An antibody Fv on a Pedobacter DUF6965 domain, one substitution at a time

The target is a DUF6965 domain-containing protein from Pedobacter, possibly one domain of a longer chain. The binder is an antibody Fv, with its heavy chain written HC and its light chain LC. Each chain is numbered sequentially from its first residue, so the positions do not follow an antibody numbering scheme.

Target sequence: MSIEELEAYFTGINLPDQIELERGVMVMNVPLFLESHLNYVKINPDLRSAEVFIHRLNQLKDRLEELNA
Starting Fv: VH: QVQLVQSGAEVKKPGASVKVSCRASGYDVTFSPTSWVRQAPGQGLEWMGWILPYVNNIDYSQKLQGRVTMTTDTSTNTVYMELRTLQSDDTAVYYCARNAFFDGSGSDDSGLDVWGQGTTVTVSS VL: DVVMTQSPLSLPVTLGQPASISCRSSQSLVYRDGNTYLNWFQQGPGQSPRRLIYKVSNRASGVPDRFSGSGSGTDFTLKISRVEAEDVGVYYCMQDVQLPHTFGGGTKVEIK

Backbone model:
Amino acid sequence: MSIEELEAYFTGINLPDQIELERGVMVMNVPLFLESHLNYVKINPDLRSAEVFIHRLNQLKDRLEELNA
Amino acid sequence: QVQLVQSGAEVKKPGASVKVSCRASGYDVTFSPTSWVRQAPGQGLEWMGWILPYVNNIDYSQKLQGRVTMTTDTSTNTVYMELRTLQSDDTAVYYCARNAFFDGSGSDDSGLDVWGQGTTVTVSS
Amino acid sequence: DVVMTQSPLSLPVTLGQPASISCRSSQSLVYRDGNTYLNWFQQGPGQSPRRLIYKVSNRASGVPDRFSGSGSGTDFTLKISRVEAEDVGVYYCMQDVQLPHTFGGGTKVEIK
Repeated sequence: MSIEELEAYFTGINLPDQIELERGVMVMNVPLFLESHLNYVKINPDLRSAEVFIHRLNQLKDRLEELNA
Repeated sequence: QVQLVQSGAEVKKPGASVKVSCRASGYDVTFSPTSWVRQAPGQGLEWMGWILPYVNNIDYSQKLQGRVTMTTDTSTNTVYMELRTLQSDDTAVYYCARNAFFDGSGSDDSGLDVWGQGTTVTVSS
Repeated sequence: DVVMTQSPLSLPVTLGQPASISCRSSQSLVYRDGNTYLNWFQQGPGQSPRRLIYKVSNRASGVPDRFSGSGSGTDFTLKISRVEAEDVGVYYCMQDVQLPHTFGGGTKVEIK
């Protein structure tokens, strides 16, 4: 998903405090993770590190969909 | 070239600490987990723990919990492993290795795809 | 912890002949994404380990096609179709489906 689509998806979603993104990778503060990743990508859209952050945001979306939040 | 280069051999007394460095080149340590694996003389491989800096995810094997600390210095692209209160059975070759995780670079997503050359730590009285 | 059990512990082989190494896990290595997270490593004498196979059957870059992996669930096999002199060393399986990551005890491959 684009950064705009991801931001729209997360608007109004109930977020857990913590979540496992993938095998042993824990996010200990999901709201902070979400906000920092969205802000970073919006400020730095053309960096390769932004691609990693977008990938991690899509992982968060997929995990939330699995949990049916 | 993706490469991990470790600090040199160490000889320690029981009760001391050792800190091994692992400098990465060709990729950013921030976005992939780095595992530490040790191998006692004539023995197999033992996973010690890992660190993934960008989410502050650090996990240690329960056997070593309380004695091991893993840290990073992103300005030098270096990962550190410190093992405290050394005993003779901590004598081993210590390896750092990159966990293959998807990081936007096209890496595959399983196993330890890059290994350091190893650091021999000898603990003797 | 997931216990990984390899057999045999020692495997003398004749050059040019096949070799087969078994690895069994105490629990399924299938993750919720449907993938099976079983890896194989090779460690030559005096060398660091290198990854041969990931996710059961995928050869790592630069690994010759004489190496193949198979298996499912809890039972896995590494095969070398025709052993070459450079294949000597110790082979390890490893699971990275859950923490702590755990290795098998190793299988030493020697030329007889």

The binder covers a compact, mixed surface. Two strands, contributing E20, L21 and E22 on one side and V25 and M26 on the other, are joined by a loop holding R23 and G24. Beside them lie helical residues: F33 and H37, then a stretch from R48 to R56, then R63 and E66. The surface therefore offers greasy patches (V25, F33, V52, F53), exposed positive charge (R23, R56, R63) and some negative charge (E20, E22, E66).

In the starting design, the light chain gathers around R23. LC Y31 and Y37 lie against it, LC D96 forms a salt bridge with it, and LC R32 reaches E20 and E66. The heavy chain spreads over the rest: F31 on S49, V52 and F53, Y54 on H37 and R56, V55 on F33, and F101 on E22 and V25. These structures and all the outcomes below are computed, from a model that scores predicted interfaces; nothing here has been measured. Each variant is compared with the template, the best design so far.

The first variant pairs HC D109->E with LC Y37->R. D109, in CDR-H3, uses its backbone to hydrogen-bond R23, while Y37, in CDR-L1, rests its ring on the same arginine. Status of D109->E + Y37->R: predicted affinity is greatly diminished versus the template, which stays as it was. The model places neither new side chain reliably, so there are no new contacts to read. A likely contributor is Y37->R, which brings a positive charge toward the positive R23, but the pair does not separate the two effects.

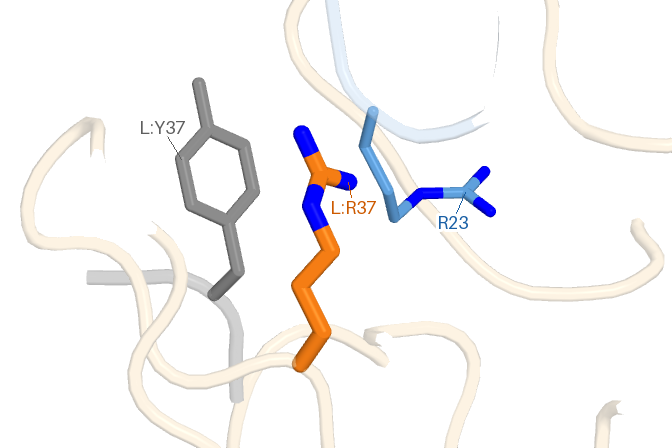
Close-up of LC Y37->R near target R23, with the old side chain in gray, the new one in orange and the target in blue. Throughout, dashed lines are the polar contacts of just the one model drawn; the text goes by what most predictions agree on, which may be fewer bonds.

The next substitution is LC L99->R in CDR-L3. L99 is a greasy side chain lying against G24, in the loop beside R23. In silico, the L99->R variant's affinity declines relative to the template, which is kept. The arginine still touches G24, so the contact list alone does not explain the loss. One plausible reason is charge: a neutral side chain becomes positive next door to R23.

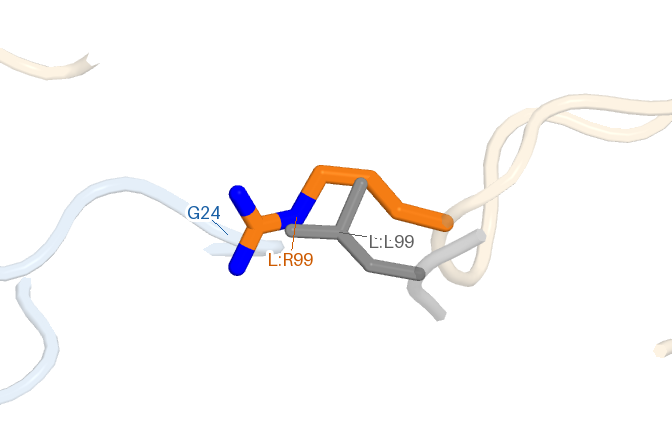
Close-up of LC L99->R with target G24.

LC Y37->N revisits the CDR-L1 tyrosine that covers R23, this time alone and with a small, polar, uncharged replacement. Per the model, Y37->N probably lowers affinity for the target, and the template is unchanged. N37 still lies against R23, and HC D109 now sits close to the like-charged E22. The likely reason is that asparagine is smaller and lacks the aromatic ring, so it covers the arginine less well.

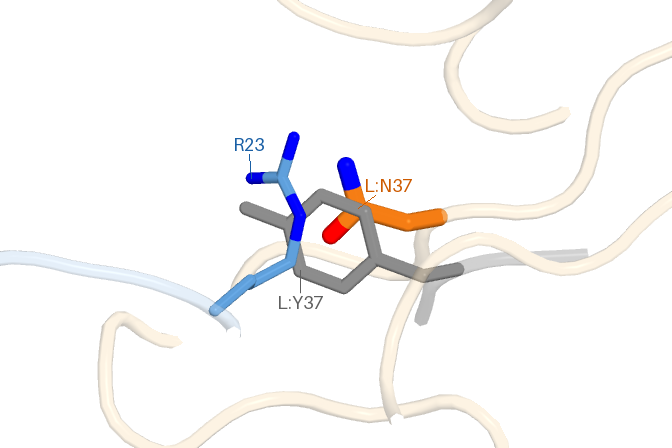
Close-up of LC Y37->N with target R23.

Two light-chain substitutions then come together: Y31->K in CDR-L1 and D96->V in CDR-L3. Y31 touches R23 and its side chain hydrogen-bonds that residue's backbone. D96 forms a salt bridge with R23 and adds a hydrogen bond from its own backbone. Entry Y31->K + D96->V, predicted effect: strongly unfavorable for binding. The template stands. Neither new residue has a trustworthy position in the model. The charges suggest a reason, since the variant adds a positive group near R23 and removes the negative one that balanced it, though how much each change costs is unknown.

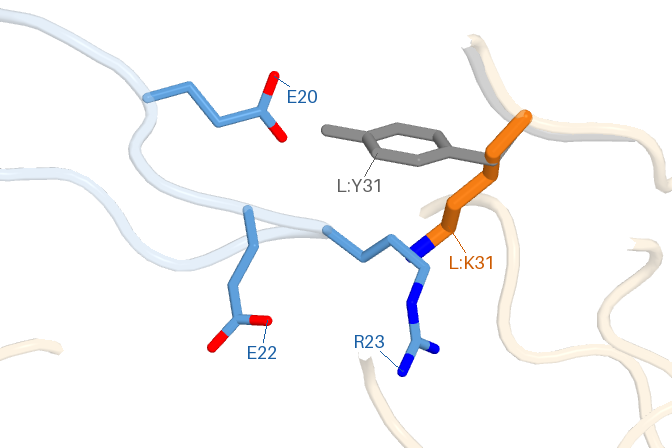
Close-up of LC Y31->K, laid onto the earlier design's pose, with target E20, E22 and R23.

HC V55->I moves to CDR-H2, where V55 sits against F33 on a target helix. The substitution keeps the side chain greasy and makes it slightly larger. V55->I is predicted to strengthen binding to the target, and the variant becomes the new template. I55 still lies on F33, and the neighboring HC Y54 gains a hydrogen bond to H37. A little more greasy surface against an aromatic residue probably suits this spot.

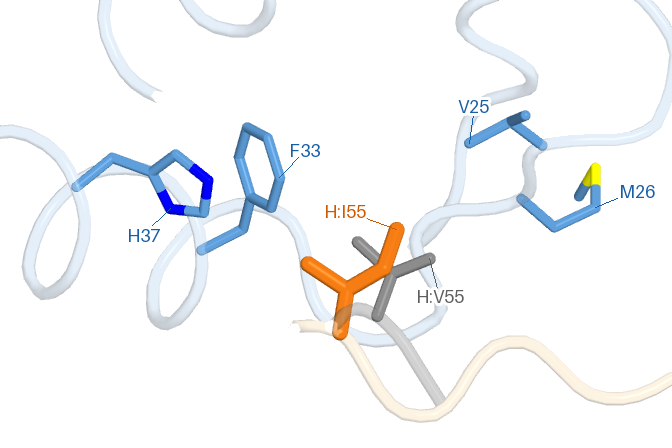
Close-up of HC V55->I with target V25, M26, F33 and H37.

HC L52->I, also in CDR-H2, exchanges one greasy side chain for another of the same size but different shape. L52 rests on V25 in the strand. It seems that L52->I, when placed in the template, is unfavorable to binding by the model's estimate, so the template keeps L52. I52 still touches V25, but Y54 loses its hydrogen bond to H37. That lost bond may account for the decline; size and polarity cannot, because they hardly change.

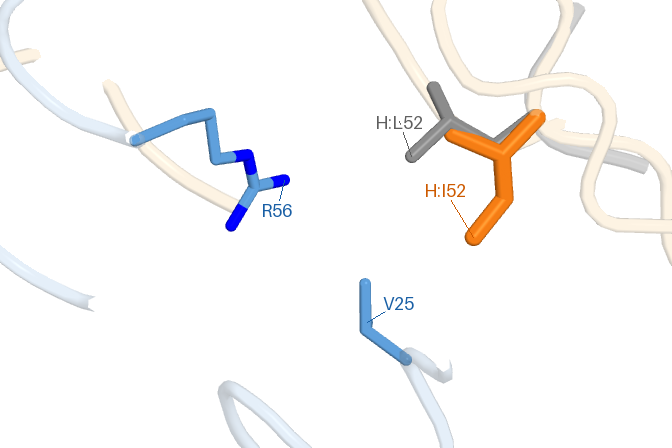
Close-up of HC L52->I with target V25 and R56.

The next variant joins two CDR-L1 substitutions, LC Y31->K and R32->M. In the template, Y31 touches E22 and R23 and hydrogen-bonds the backbone of R23. R32 forms salt bridges with E20 and E66 and hydrogen-bonds the backbone of E20, although it also lies near the like-charged R63. Status of Y31->K + R32->M: predicted affinity is much diminished versus the template, which does not change. The model cannot settle either new side chain. Methionine has no charge with which to replace the salt bridges, a probable part of the loss, but the lysine may contribute as well.

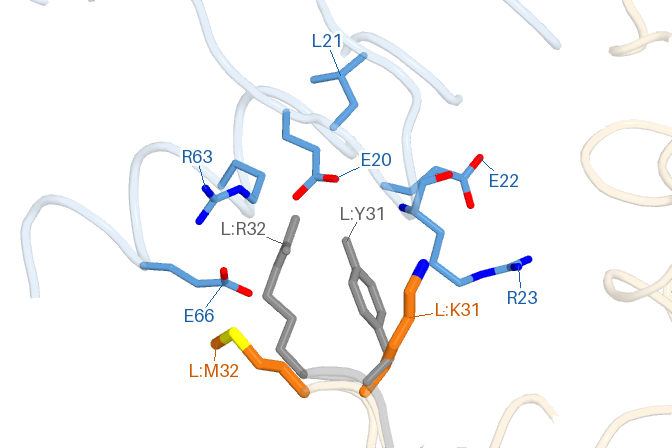
Close-up of LC Y31->K and R32->M, laid onto the earlier design's pose, with target E20, L21, E22, R23, R63 and E66.

HC D103->A falls in CDR-H3, at the edge of the interface. D103 makes only slight contact with R48 and V52. In silico, the D103->A variant's affinity declines relative to the template, and D103 is retained. The alanine keeps a faint touch on V52 and loses the one on R48. Removing a negative charge from the neighborhood of a positive residue is a reasonable explanation, though such light contacts support it only weakly.

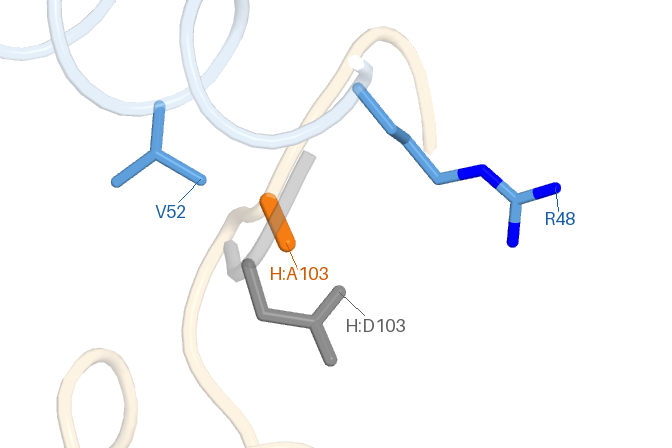
Close-up of HC D103->A with target R48 and V52.

Two CDR-H2 positions change at once in HC W50->T + Y54->V. W50 is a broad aromatic side chain lying on G24. Y54 hydrogen-bonds H37 and also touches H37 and F53. Per the model, W50->T + Y54->V probably lowers affinity for the target by a wide margin, leaving the template in place. Neither replacement is placed with confidence. The variant gives up two aromatic rings, and valine cannot make the side-chain hydrogen bond that Y54 made. Either loss could matter, and the pair does not say which matters more.

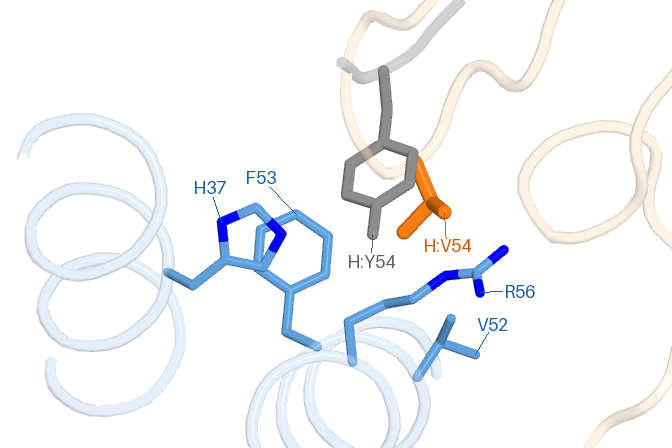
Close-up of HC Y54->V with target H37, V52, F53 and R56.

HC F31->L + N57->D combines a CDR-H1 and a CDR-H2 substitution. F31 covers S49, V52 and F53. N57 touches V25, and its side chain hydrogen-bonds the backbone of M26. Entry F31->L + N57->D, predicted effect: unfavorable for binding. Both substitutions are dropped. L31 keeps S49 and V52 but leaves F53, while D57 keeps its hydrogen bond and also touches M26. W50 gains V25 as L52 loses it. With contacts both gained and lost, the picture does not settle which substitution is responsible.

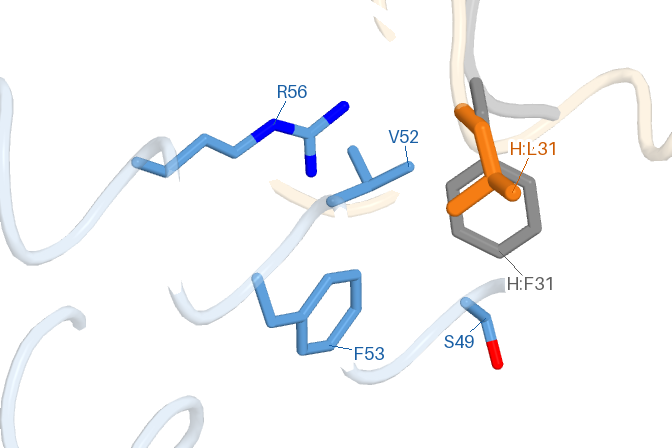
Close-up of HC F31->L with target S49, V52, F53 and R56.

F31->L returns in a different pair, HC F31->L + Y54->Q. In the template, F31 again covers S49, V52 and F53, and Y54 meets H37 and F53 with a hydrogen bond to H37. F31->L + Y54->Q is predicted to strengthen binding to the target, and both substitutions enter the template. L31 lies on S49 and V52. Q54 hydrogen-bonds both H37 and R56 and still touches F53, while W50 reaches V25. Glutamine's polar side chain plausibly suits the polar H37 and R56, but the gain belongs to the pair.

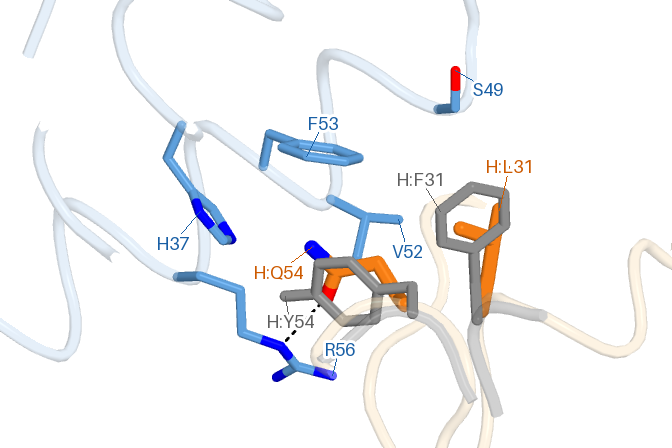
Close-up of HC F31->L and Y54->Q with target H37, S49, V52, F53 and R56.

HC S32->L changes a CDR-H1 residue that has no lasting contact with the target, replacing a small polar side chain with a larger greasy one. It seems that S32->L, when placed in the template, is predicted to be roughly inconsequential for binding, and it is not carried forward. L32 makes no lasting contact either. Around it, HC N57 gains M26 and HC F101 gains R23, while L31 loses V52. These small shifts may offset one another.

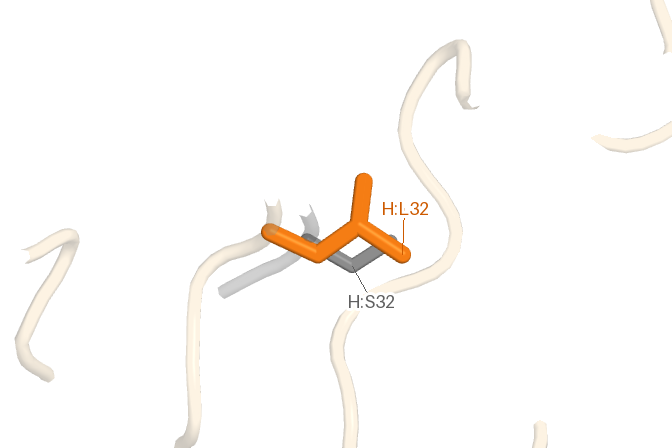
Close-up of HC S32->L, with no target residue near enough to be drawn.

LC Y31->V + Y37->H alters both CDR-L1 tyrosines. Y31 touches E22 and R23, and its side chain hydrogen-bonds E20 and the backbone of R23; Y37 lies on R23. Status of Y31->V + Y37->H: predicted affinity is heavily diminished versus the template, which keeps both tyrosines. Neither new side chain has a dependable position. Valine has no polar group to replace the hydrogen bonds of Y31, which probably hurts, while the share due to histidine cannot be isolated.

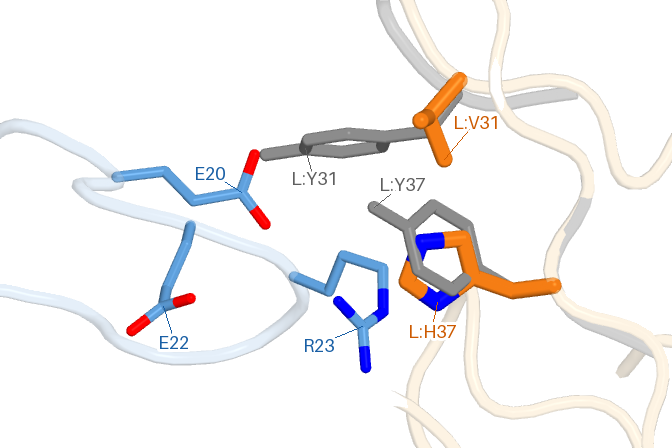
Close-up of LC Y31->V and Y37->H, laid onto the earlier design's pose, with target E20, E22 and R23.

HC L31->A trims the CDR-H1 leucine that now covers S49 and V52. In silico, the L31->A variant's affinity declines relative to the template, so L31 stays. A31 still touches V52, and its backbone hydrogen-bonds R56, but S49 is lost. Elsewhere, Q54 gains V52, I55 gains R56, and LC Y31 loses E22. The new contacts do not make up the difference in the model, probably because alanine offers much less greasy surface.

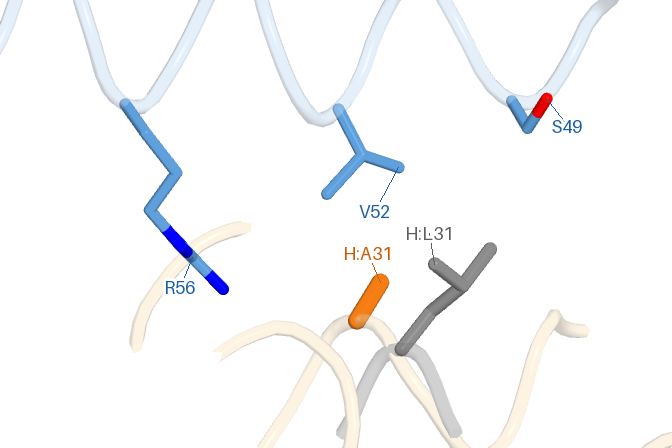
Close-up of HC L31->A with target S49, V52 and R56.

HC S32->L + L52->V brings back the leucine at position 32 and shortens L52, which touches V25. Per the model, S32->L + L52->V probably boosts affinity for the target, and the variant becomes the template. L32 still makes no lasting contact, and V52 now has none. N57 gains M26, while LC R32 loses its hydrogen bond to the backbone of E20. Since S32->L alone was about neutral, L52->V or the combination likely matters, but the contacts do not explain the gain.

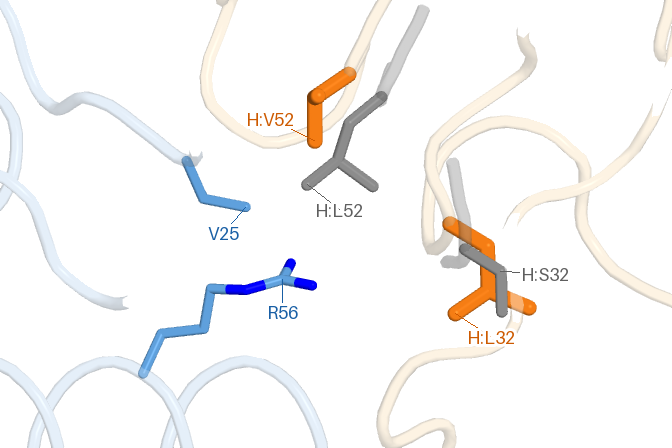
Close-up of HC S32->L and L52->V with target V25 and R56.

HC Q54->D is paired with LC D96->Y. Q54 hydrogen-bonds H37 and R56 and touches F53, while D96 holds R23 through its salt bridge and a backbone hydrogen bond. Entry Q54->D + D96->Y, predicted effect: strongly unfavorable for binding. The template is kept. The model offers no reliable position for either residue. Tyrosine lacks the negative charge that paired with R23, which is a likely part of the cost; the effect of D54 remains unresolved.

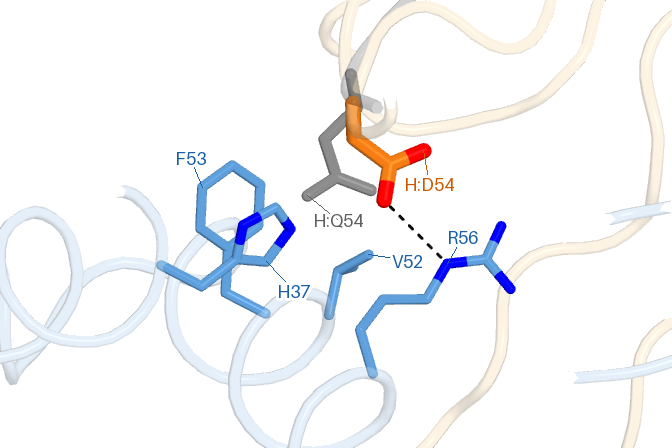
Close-up of HC Q54->D with target H37, V52, F53 and R56.

HC L31->F restores the original phenylalanine at position 31, now in a template whose surroundings have changed. L31 covers S49 and V52. L31->F is predicted to weaken binding to the target by a large margin, and leucine remains. F31 touches the same two residues, so the contacts do not explain the drop. The bulkier aromatic ring may simply fit less well among the altered neighbors.

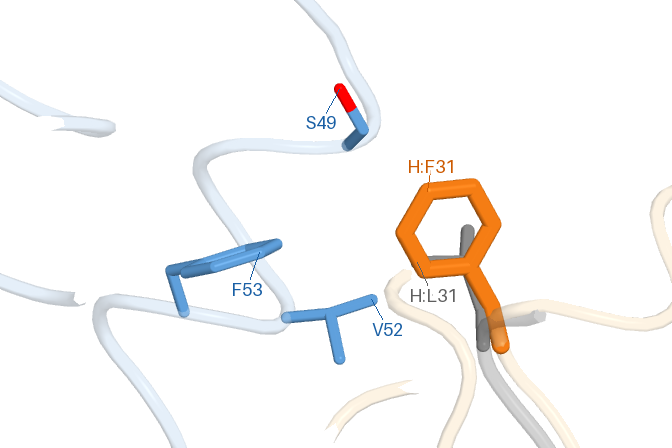
Close-up of HC L31->F with target S49, V52 and F53.

LC D96->R tests the CDR-L3 aspartate on its own. D96 forms the salt bridge with R23 and hydrogen-bonds it through its backbone. It seems that D96->R, when placed in the template, is highly unfavorable to binding in the model's prediction, and D96 is retained. R96 has no trustworthy placement. The likely reason is plain: an attractive pair of opposite charges becomes two positive charges.

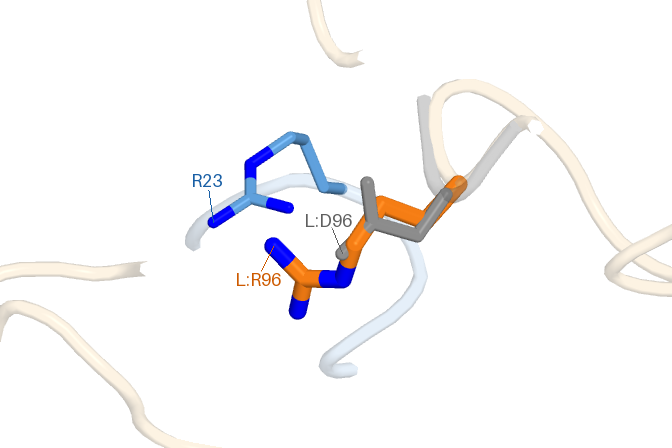
Close-up of LC D96->R, laid onto the earlier design's pose, with target R23.

The best design overall is therefore the template that carries HC F31->L, S32->L, L52->V, Y54->Q and V55->I, with the light chain unchanged. Its affinity is predicted to be far better than that of the starting Fv, and its interface is modelled with confidence.

Final Fv: VH: QVQLVQSGAEVKKPGASVKVSCRASGYDVTLLPTSWVRQAPGQGLEWMGWIVPQINNIDYSQKLQGRVTMTTDTSTNTVYMELRTLQSDDTAVYYCARNAFFDGSGSDDSGLDVWGQGTTVTVSS VL: DVVMTQSPLSLPVTLGQPASISCRSSQSLVYRDGNTYLNWFQQGPGQSPRRLIYKVSNRASGVPDRFSGSGSGTDFTLKISRVEAEDVGVYYCMQDVQLPHTFGGGTKVEIK

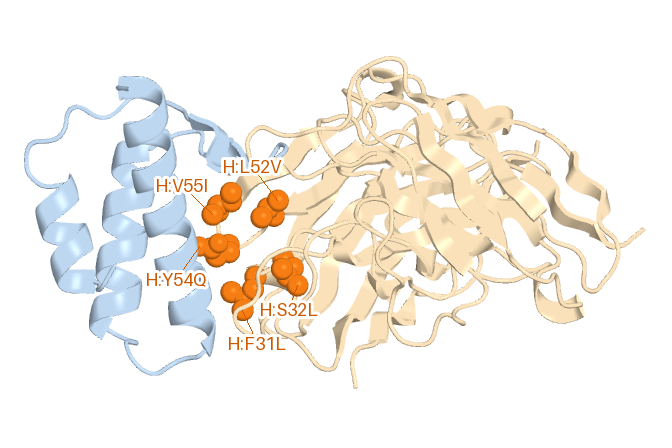
The whole final complex, with the target in pale blue, the binder in pale orange and the side chains that differ from the start as orange spheres.

What the predictions favor begins at R23. They favor a negative side chain at LC 96, where the change to arginine alone is very costly and the paired changes to valine and tyrosine agree. They favor an aromatic side chain at LC 37: asparagine alone is worse, and arginine and histidine fail in pairs. Tyrosine at LC 31 looks valuable too, though it was changed only alongside other residues. Added positive charge around this loop is best avoided, as L99->R also suggests.

On the heavy chain, position 31 favors a mid-sized greasy side chain over S49 and V52; in the later templates, alanine is worse and phenylalanine much worse. Position 55 favors isoleucine against F33. Position 54 appears to suit a polar, uncharged side chain facing H37 and R56, although glutamine arrived with F31->L and aspartate was never tested alone. Position 52 is sensitive to shape: isoleucine hurts in one template, valine accompanies a gain in another, and neither result follows from contacts with V25 alone.

Other positions call for caution. The predictions support keeping HC D103 near R48. HC W50, N57 and D109 and LC R32 were changed only in losing pairs, so their contacts argue for leaving them alone without proving their individual worth. HC F101 and F102, which cover the strands and the helix around H55, were never varied. The broader lesson is to match charge around R23, fit greasy side chains closely over F33 and V52, and remember that a preserved contact does not guarantee preserved affinity, even in the model.